Mutating an antibody against a PTS lactose/cellobiose transporter subunit IIA

The antibody Fv studied here covered a mostly helical surface of subunit IIA of a bacterial PTS lactose/cellobiose transporter, a face mixing charged, polar and hydrophobic side chains. All structures and binding outcomes were computed, not measured.

Target sequence: MFADEELVMELLVNAGQARSDAMEAIRCAGQKDWQGATQLMASSESACLQAHKIQTALISQDEGCGKIKVNLILIHAQDHLMNAILCQDLAREIISLRKELHA

Starting antibody: VH: QVQLQQSGAEVKKPGESLKISCKGSGYLSTLFRRGWVRQMPGKGLEWMGIISPANSITRYSPSFQGQVTISADKSISTAYMQWSSLKASDTAMYYCARVLMVRDEYGGFYPNHAFDIWGQGTMVTVSS VL: DIQMTQSPSTLSASVGDRVTITCRASQSIDDELAWYQQKPGKAPKLLIYQASNLLSGVPSRFSGSESGTEFTLTISSLQPDDFATYYCQQGYYSSRTFGQGTKLEIK

A model of the two together, with the target as the first chain:
Amino acid sequence: MFADEELVMELLVNAGQARSDAMEAIRCAGQKDWQGATQLMASSESACLQAHKIQTALISQDEGCGKIKVNLILIHAQDHLMNAILCQDLAREIISLRKELHA
Amino acid sequence: QVQLQQSGAEVKKPGESLKISCKGSGYLSTLFRRGWVRQMPGKGLEWMGIISPANSITRYSPSFQGQVTISADKSISTAYMQWSSLKASDTAMYYCARVLMVRDEYGGFYPNHAFDIWGQGTMVTVSS
Amino acid sequence: DIQMTQSPSTLSASVGDRVTITCRASQSIDDELAWYQQKPGKAPKLLIYQASNLLSGVPSRFSGSESGTEFTLTISSLQPDDFATYYCQQGYYSSRTFGQGTKLEIK
């Protein structure tokens, strides 16, 4: 069976929100708004947590034996989630660097 | 078909508390962020802040930080704005709106700062 | 804090005219600018996001452009329905500042 389209959309939305907040957190750090950067990184992490819950539900339904048929929409959503996670890792490093520069 | 329904007009006295609401329709309404915009009589628009109803994480305009409380109840897809002690200067129209989600050329789906769906507004009048 | 200055404050024009409304940011905001239309007694309506992207369902006579910190909303052939106040809004800085508005009056 294919993954529910609403779950895939929820994955896409949370991935996009996670990336957008991480990028904006970098912007806040560039303006020395450390509280804003912290709040946006927390928001980004919350969006990734929601996306992880969806992945966990899909892994459980798959039972490790391919019960969930992979389609291009699901692959696309996973790609954006992985990009968001990478963006978060880089954002943390850039924020840390900006703190050192303005210390 | 996506709609935001705001609570009705309010007439209050200075010092009273108030909580106004903004209910979204449909499943996706809890995924999309909700924001608030103030319009004082005869004046322009002022961005107040946003909330993600799913997790209640908020962002405030610096001008409104500490002045109001934005909250949400995701079980009923409703966002709220609350004052602990109203002032006459709080007299205004308050709009609730949904944050636009945009698809990029690579198929990503990202929030924009703009608001694409608006509630009808809640007029709040504060006078003695 | 960032200021968004619209010009003109009031504009009078005839049906069929090409009109231009300008919004200037006091600092760089990249392309993070939106345009809204608001009619009396109604909620605002989004027209344009990211400086130049027309929202689905908005008439093609509306367009947006940018040059540095100056952003322009253009109506290529003014219609009677276009009587309204127009606002720009920046989305780059956390204040999400609106311009003060431009009232478009149709003769």
């Amino acid at each position: 069976m294919f993954a529910d389209e609403e779950l895939v959309m929820e994955l896409l939305v949370n991935a996009g929100q996670a990336r957008s907040d991480a990028m904006e957190a970098i912007r806040c750090a560039g303006q020395k708004d450390w509280q804003g950067a912290t709040q946006l990184m927390a928001s980004s992490e919350s969006a990734c947590l929601q996306a992880h819950k969806i992945q966990t539900a899909l892994i459980s339904q798959d039972e490790g034996c391919g019960k969930i048929k992979v389609n291009l929409i699901l692959i696309h959503a996973q790609d954006h989630l992985m990009n968001a996670i990478l963006c978060q890792d880089l954002a943390r490093e850039i924020i840390s660097l900006r703190k050192e520069l303005h210390a | 078909q996506v709609q935001l329904q705001q609570s009705g007009a309010e007439v209050k006295k200075p010092g009273e508390s108030l909580k106004i609401s903004c209910k979204g329709s449909g499943y996706l309404s809890t995924l999309f962020r909700r924001g608030w915009v103030r319009q004082m009589p005869g004046k322009g628009l002022e961005w107040m802040g946003i909330i993600s109803p799913a997790n209640s994480i908020t962002r405030y305009s610096p001008s409104f930080q500490g002045q109001v409380t934005i909250s949400a109840d995701k079980s009923i897809s409703t966002a709220y704005m609350q004052w602990s002690s109203l002032k006459a200067s709080d007299t205004a129209m308050y709009y609730c709106a949904r944050v636009l989600m945009v698809r990029d050329e690579y198929g990503g789906f990202y929030p924009n700062h703009a608001f694409d769906i608006w509630g009808q507004g809640t007029m709040v009048t504060v006078s003695s | 804090d960032i200021q968004m200055t619209q010009s003109p404050s009031t504009l009078s024009a005839s049906v069929g005219d090409r009109v231009t409304i300008t919004c200037r940011a006091s600092q760089s905001i990249d392309d993070e600018l939106a345009w809204y239309q608001q009619k009396p007694g109604k909620a605002p309506k989004l027209l344009i996001y990211q400086a130049s992207n027309l929202l689905s369902g908005v008439p093609s006579r509306f367009s947006g452009s940018e040059s540095g910190t100056e952003f322009t909303l253009t109506i290529s052939s003014l219609q009677p329905d276009d009587f309204a106040t127009y606002y720009c809004q920046q989305g780059y800085y956390s204040s999400r500042t609106f311009g003060q508005g431009t009232k478009l009056e149709i003769k």

Numbering is sequential along each chain. Antibody residues are marked VH or VL, and unmarked residues belong to the target. Each round mutated the parent, the best design so far. Mutations came in groups, so their individual effects could only be inferred.

Round 1 changed VH Gly108 to His and VH Phe109 to Ile in CDR-H3, and VL Tyr92 to Glu in CDR-L3. The variant was predicted to be a worse binder than the parent. VL Tyr92 had packed against Arg27 and hydrogen-bonded to it through the backbone. Glutamate lost that hold and sat near the like-charged Glu24. The backbone bond to His80 passed from VH 108 to VH 109.

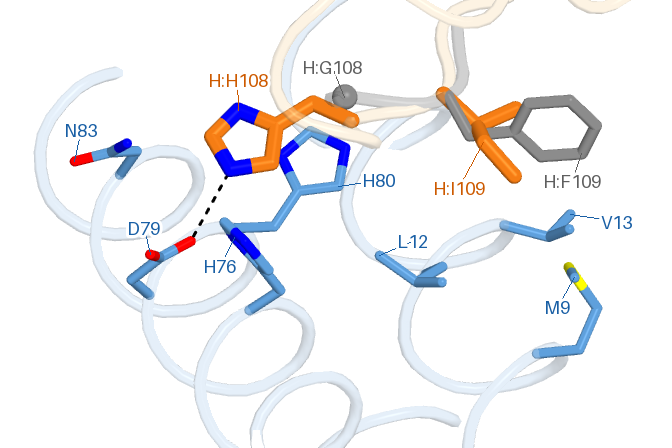
VH Phe109 to Ile and VH Gly108 to His near Met9, Leu12 and His80, with old side chains gray, new ones orange and target residues blue. The close-ups each come from a single predicted structure, whose polar contacts are dashed; the discussion ignores those that don't recur across predictions.

Round 2 changed VH Tyr27 to Arg and VH Phe32 to Ser in CDR-H1, and VH Gly107 to Leu. These substitutions reduced predicted affinity. VH Leu107 kept the backbone bond to His76, and the other two positions had only grazed the target, so the contacts offered little explanation.

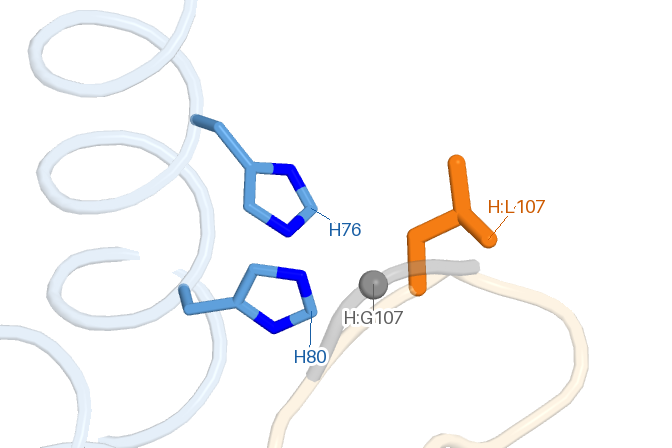
VH Gly107 to Leu beside His76 and His80.

Round 3 changed VH Phe32 to His, VH Gly107 to Pro, VH Phe109 to Val and VL Tyr92 to Arg. Modelled binding underperformed the parent's. Proline, which has no backbone NH, lost the bond to His76, while VL Arg92 put a positive charge against Arg27. Either could have contributed.

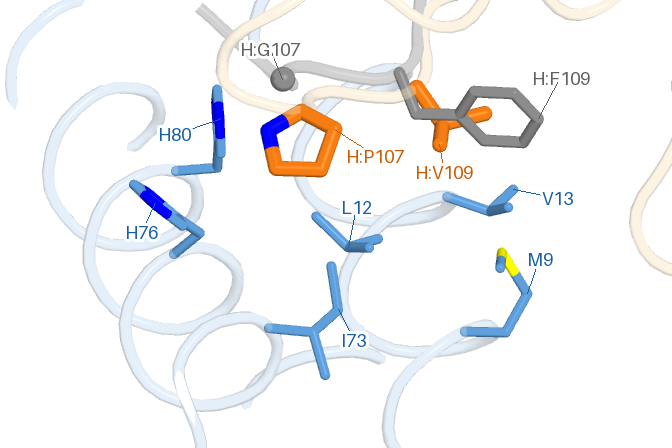
VH Phe109 to Val and VH Gly107 to Pro near Leu12, Val13 and His76.

Round 4 changed VH Tyr27 to Leu, VH Phe32 to Gln, VL Glu32 to Asp and VL Tyr92 to Glu. The predicted call was worse. In CDR-L1, the shorter VL Asp32 no longer reached Arg27. VL Glu92 took over that salt bridge but gave up the tyrosine's packing and backbone bond, apparently a poor exchange.

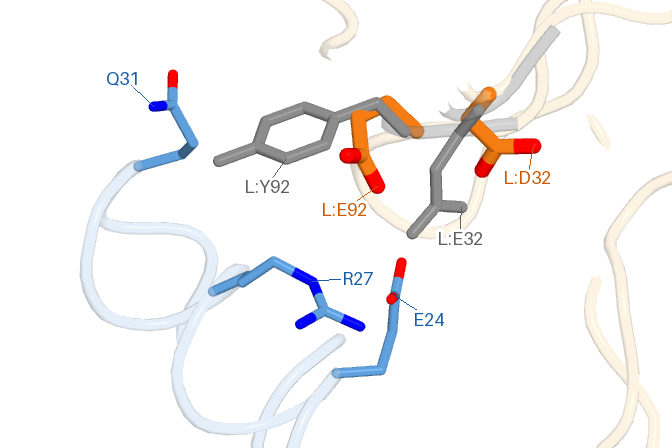
VL Tyr92 to Glu and VL Glu32 to Asp near Glu24 and Arg27.

Round 5 changed VH Leu31 to Trp, VH Tyr106 to Phe, VL Tyr92 to Pro and VL Tyr93 to Glu. Next to the parent, the variant was predicted to bind worse. The tryptophan gained a hydrogen bond to Glu10 but left Val13. VL Pro92 let go of Arg27, and VL Glu93 traded packing on Gln31 for a likely repulsive position near Asp21.

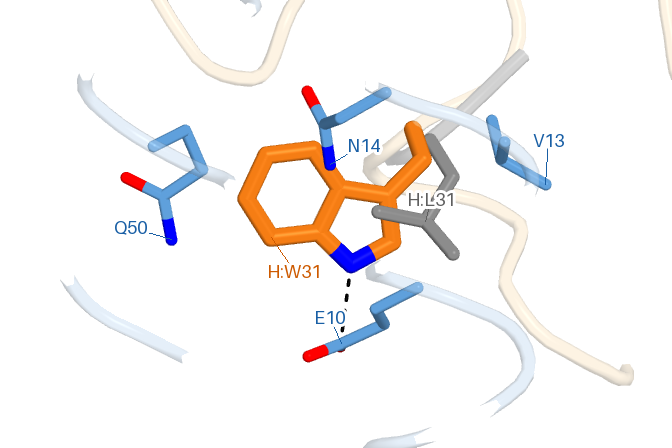
VH Leu31 to Trp among Glu10, Val13, Asn14 and Gln50.

Round 6 changed VH Arg33 to Leu, VH Ile57 to Asp, VL Gly91 to Asp and VL Arg96 to Ala. This was computed to be a far worse binder. The arginines' salt bridges, from VH 33 to Asp21 and from VL 96 to Glu24, both vanished. New bonds in CDR-H2, from VH Asp57 to Ser46 and VH Arg59 to Asp21, evidently did not compensate.

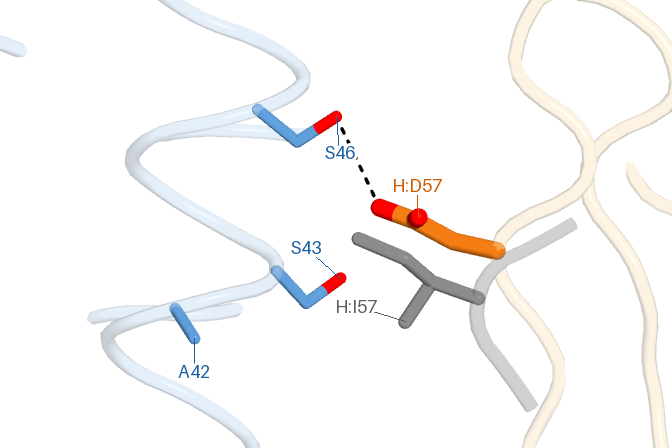
VH Ile57 to Asp beside Ala42, Ser43 and Ser46.

Round 7 changed VH Leu31 to Asn, VH Arg33 to Asn, VH Asn55 to Tyr and VH Tyr110 to Glu. The substitutions sharply reduced predicted affinity. The bridge to Asp21 was again lost, despite new hydrogen bonds to Asn14. VH Glu110 paired with Arg19 but surrendered the tyrosine's packing and its bond to His80.

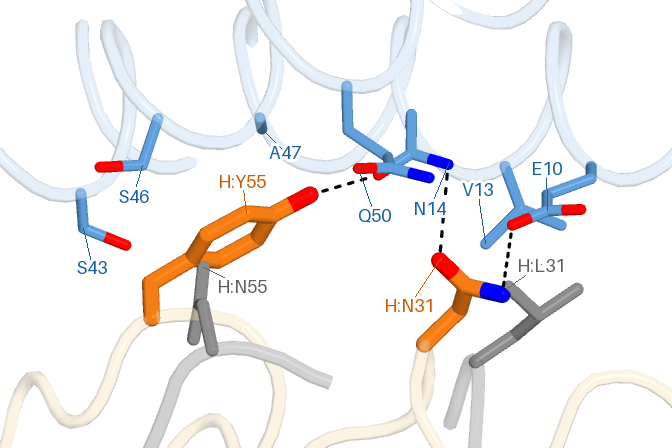
VH Leu31 to Asn and VH Asn55 to Tyr near Glu10, Asn14 and Ser46.

Round 8 changed VH Arg33 to Lys, VH Gly108 to Tyr, VH Phe109 to Leu and VL Arg96 to Lys. Modelled binding paralleled the parent's, and the parent was kept. The lysines preserved the bridges to Asp21 and Glu24, suggesting that charge mattered more than exact shape. VH Tyr108 found room against His76, Asp79 and His80.

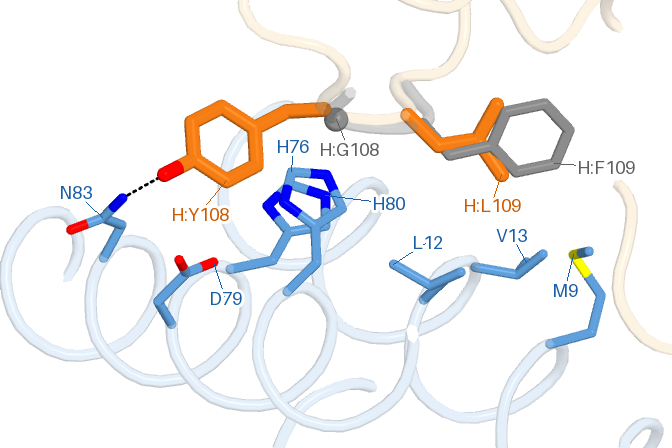
VH Phe109 to Leu and VH Gly108 to Tyr near Leu12, His76, Asp79 and His80.

Round 9 changed VH Leu28 to Tyr, VH Gly108 to Ile, VH Tyr110 to Phe and VL Tyr92 to Met. The predicted call was worse. The first two added packing, but the backbone bond from VH 108 to His80 disappeared, as did that from VH 110, now lacking its hydroxyl. VL Met92 lost Arg27.

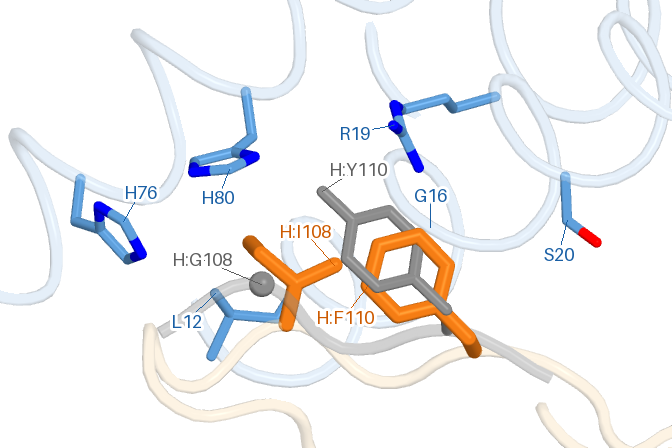
VH Gly108 to Ile and VH Tyr110 to Phe near Leu12, Arg19 and His80.

Round 10 changed VH Leu31 to Asn, VL Tyr93 to Leu and VL Arg96 to Lys. The variant was predicted to bind about as well as the parent, which stayed. Contacts with Glu10, Gln17, Gln31 and Glu24 survived. VH Asn31 was tolerated here, pointing to the other mutations as the likelier cause of round 7's drop.

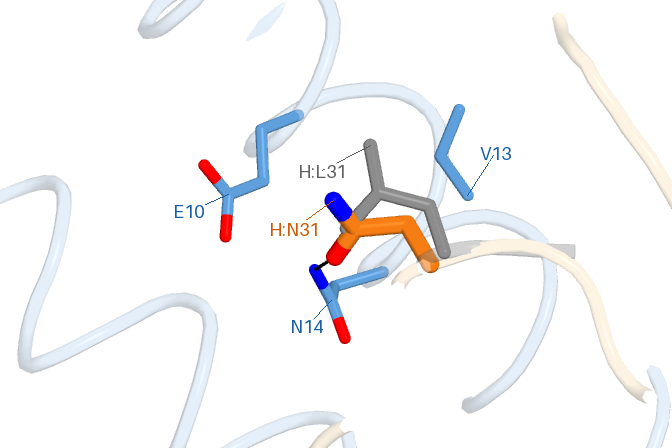
VH Leu31 to Asn beside Glu10, Val13 and Asn14.

Round 11 changed VH Leu31 to Val, VH Asn55 to Asp, VH Phe109 to Leu and VL Ser95 to Pro. The variant was predicted to be a better binder and became the parent. VH Val31 still packed on Glu10 and Val13, VH Asp55 still bonded to Ser46, and VH Leu109 settled on Leu12. The gains lay elsewhere: VH Lys74 bridged to Glu10, and VL Tyr93 reached Cys28 and Asp33. VL Pro95 made no steady contact but may have stiffened its loop.

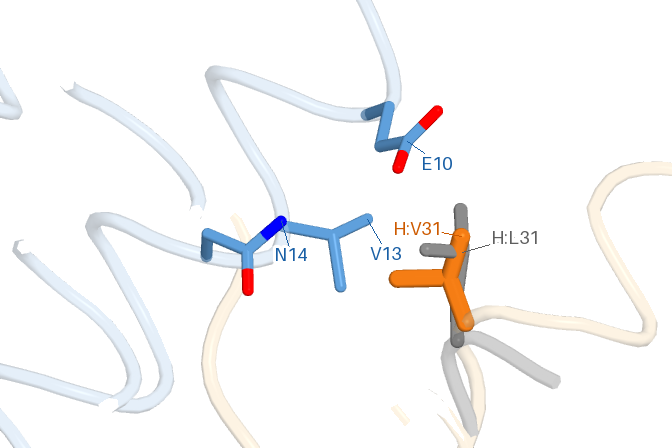
VH Leu31 to Val beside Glu10, Val13 and Asn14.

Round 12 changed VH Val31 to Ile, VH Arg33 to Ala, VH Gly108 to Asn and VL Gly91 to Arg. These substitutions greatly reduced predicted affinity. Isoleucine packed as valine had, and VH Asn108 added bonds to His76. Alanine, however, reached neither Gln17 nor Asp21, the likeliest cause of the loss.

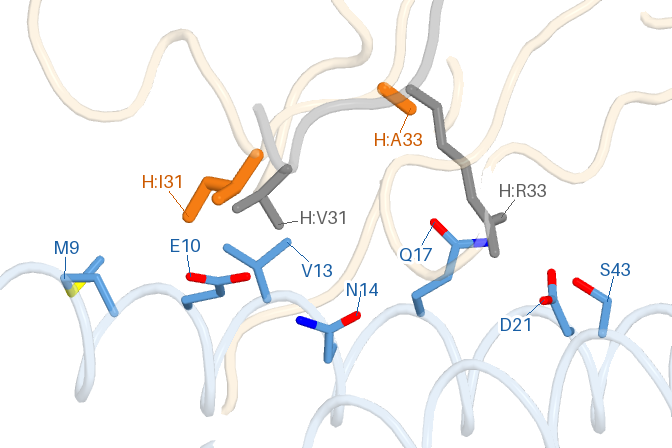
VH Val31 to Ile and VH Arg33 to Ala near Val13, Gln17 and Asp21.

Round 13 changed VH Asp55 to Thr, VH Ile57 to Thr and VL Tyr93 to Phe. Modelled binding matched that of the parent, which was retained. Hydrogen bonds to Ser46 and Asp33 were lost and packing on Ser43 loosened, but VH Arg59 picked up Asp33 and Gln39, perhaps balancing the account.

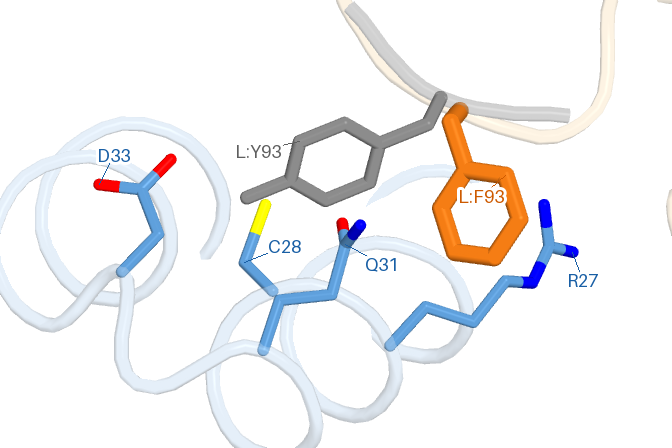
VL Tyr93 to Phe beside Arg27, Cys28, Gln31 and Asp33.

Round 14 changed VH Tyr27 to Arg, VH Arg33 to Tyr, VH Asp104 to Ser and VL Tyr93 to Arg. The predicted call was far worse. VH Tyr33 still touched Gln17 and hydrogen-bonded to Asp21, but a neutral partner seemed no substitute for a charged one. VL Arg93 abandoned the patch around Gln31, and VH Arg27's new bridge to Glu5 did not rescue the variant.

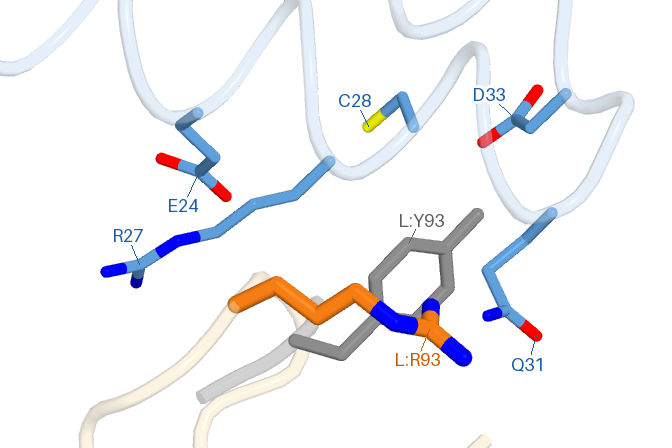
VL Tyr93 to Arg near Glu24, Arg27 and Gln31.

Round 15 changed VH Thr30 to His, VH Pro111 to Ile and VH Phe115 to Leu. The variant was predicted to bind better and became the parent. VH His30 packed on and hydrogen-bonded to Glu10, where threonine had made no steady contact. VH Ile111 kept proline's packing on Gln17 and Ser20 and added a backbone bond to Ser20, plausibly through its freed NH. VH Leu115 stayed off the target. The gain came although VH Lys74 lost its bridge and VH Tyr110 its packing on Gly16 and Arg19.

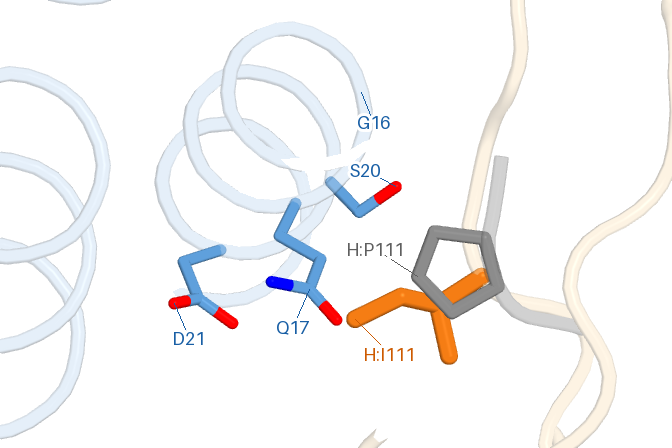
VH Pro111 to Ile beside Gly16, Gln17, Ser20 and Asp21.

Round 16 changed VH Tyr27 to Thr, VH Asp104 to Gly, VH Tyr106 to Asp and VL Glu32 to Asp. The variant was computed to be as good a binder as the parent, which stayed. Salt bridges from VH 104 to Arg19 and from VL 32 to Arg27 disappeared, while VH Asp106 engaged His80, suggesting that these bridges were dispensable.

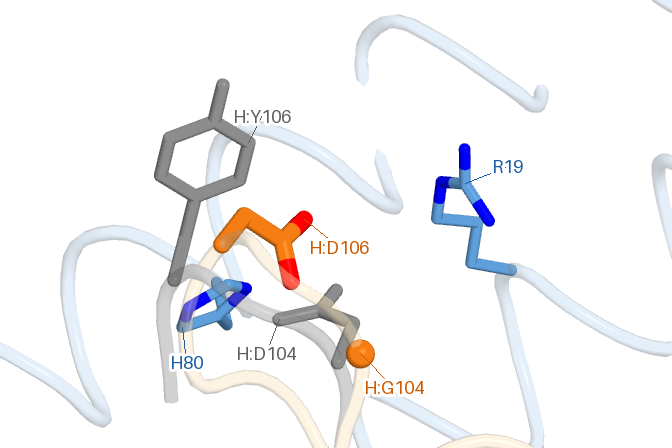
VH Tyr106 to Asp and VH Asp104 to Gly near Arg19 and His80.

The best design carried the mutations of rounds 11 and 15. It was predicted to bind better than the starting antibody, with a confidently modelled interface.

Final antibody: VH: QVQLQQSGAEVKKPGESLKISCKGSGYLSHVFRRGWVRQMPGKGLEWMGIISPADSITRYSPSFQGQVTISADKSISTAYMQWSSLKASDTAMYYCARVLMVRDEYGGLYINHALDIWGQGTMVTVSS VL: DIQMTQSPSTLSASVGDRVTITCRASQSIDDELAWYQQKPGKAPKLLIYQASNLLSGVPSRFSGSESGTEFTLTISSLQPDDFATYYCQQGYYSPRTFGQGTKLEIK

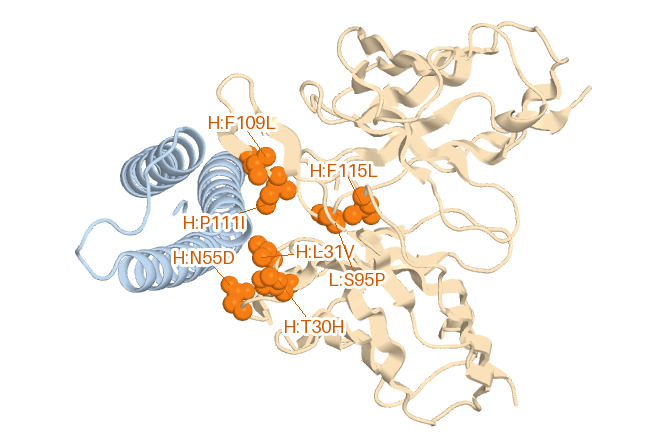
The final complex, with the target pale blue, the antibody pale orange and side chains differing from the start as orange spheres.

Above all, the predictions favored a positive side chain at VH 33, facing Asp21. Lysine was tolerated, whereas every variant with a neutral residue there fared far worse. They also favored arginine or lysine at VL 96 against Glu24, and tyrosine at VL 92 against Arg27, since every variant replacing that tyrosine fell behind.

Around these anchors, the predictions favored modest hydrophobic side chains at VH 31, 109 and 111 along Leu12, Val13 and Gln17, histidine at VH 30 for Glu10, backbone bonding to Ser20 and His80, and an uncharged, bulky residue at VL 93. On weaker evidence, they favored leaving VH Phe32, VH Gly107 and VH Tyr110 alone. They disfavored placing like charges near Asp21, Glu24 or Arg27, and giving up an anchor for new contacts at the rim.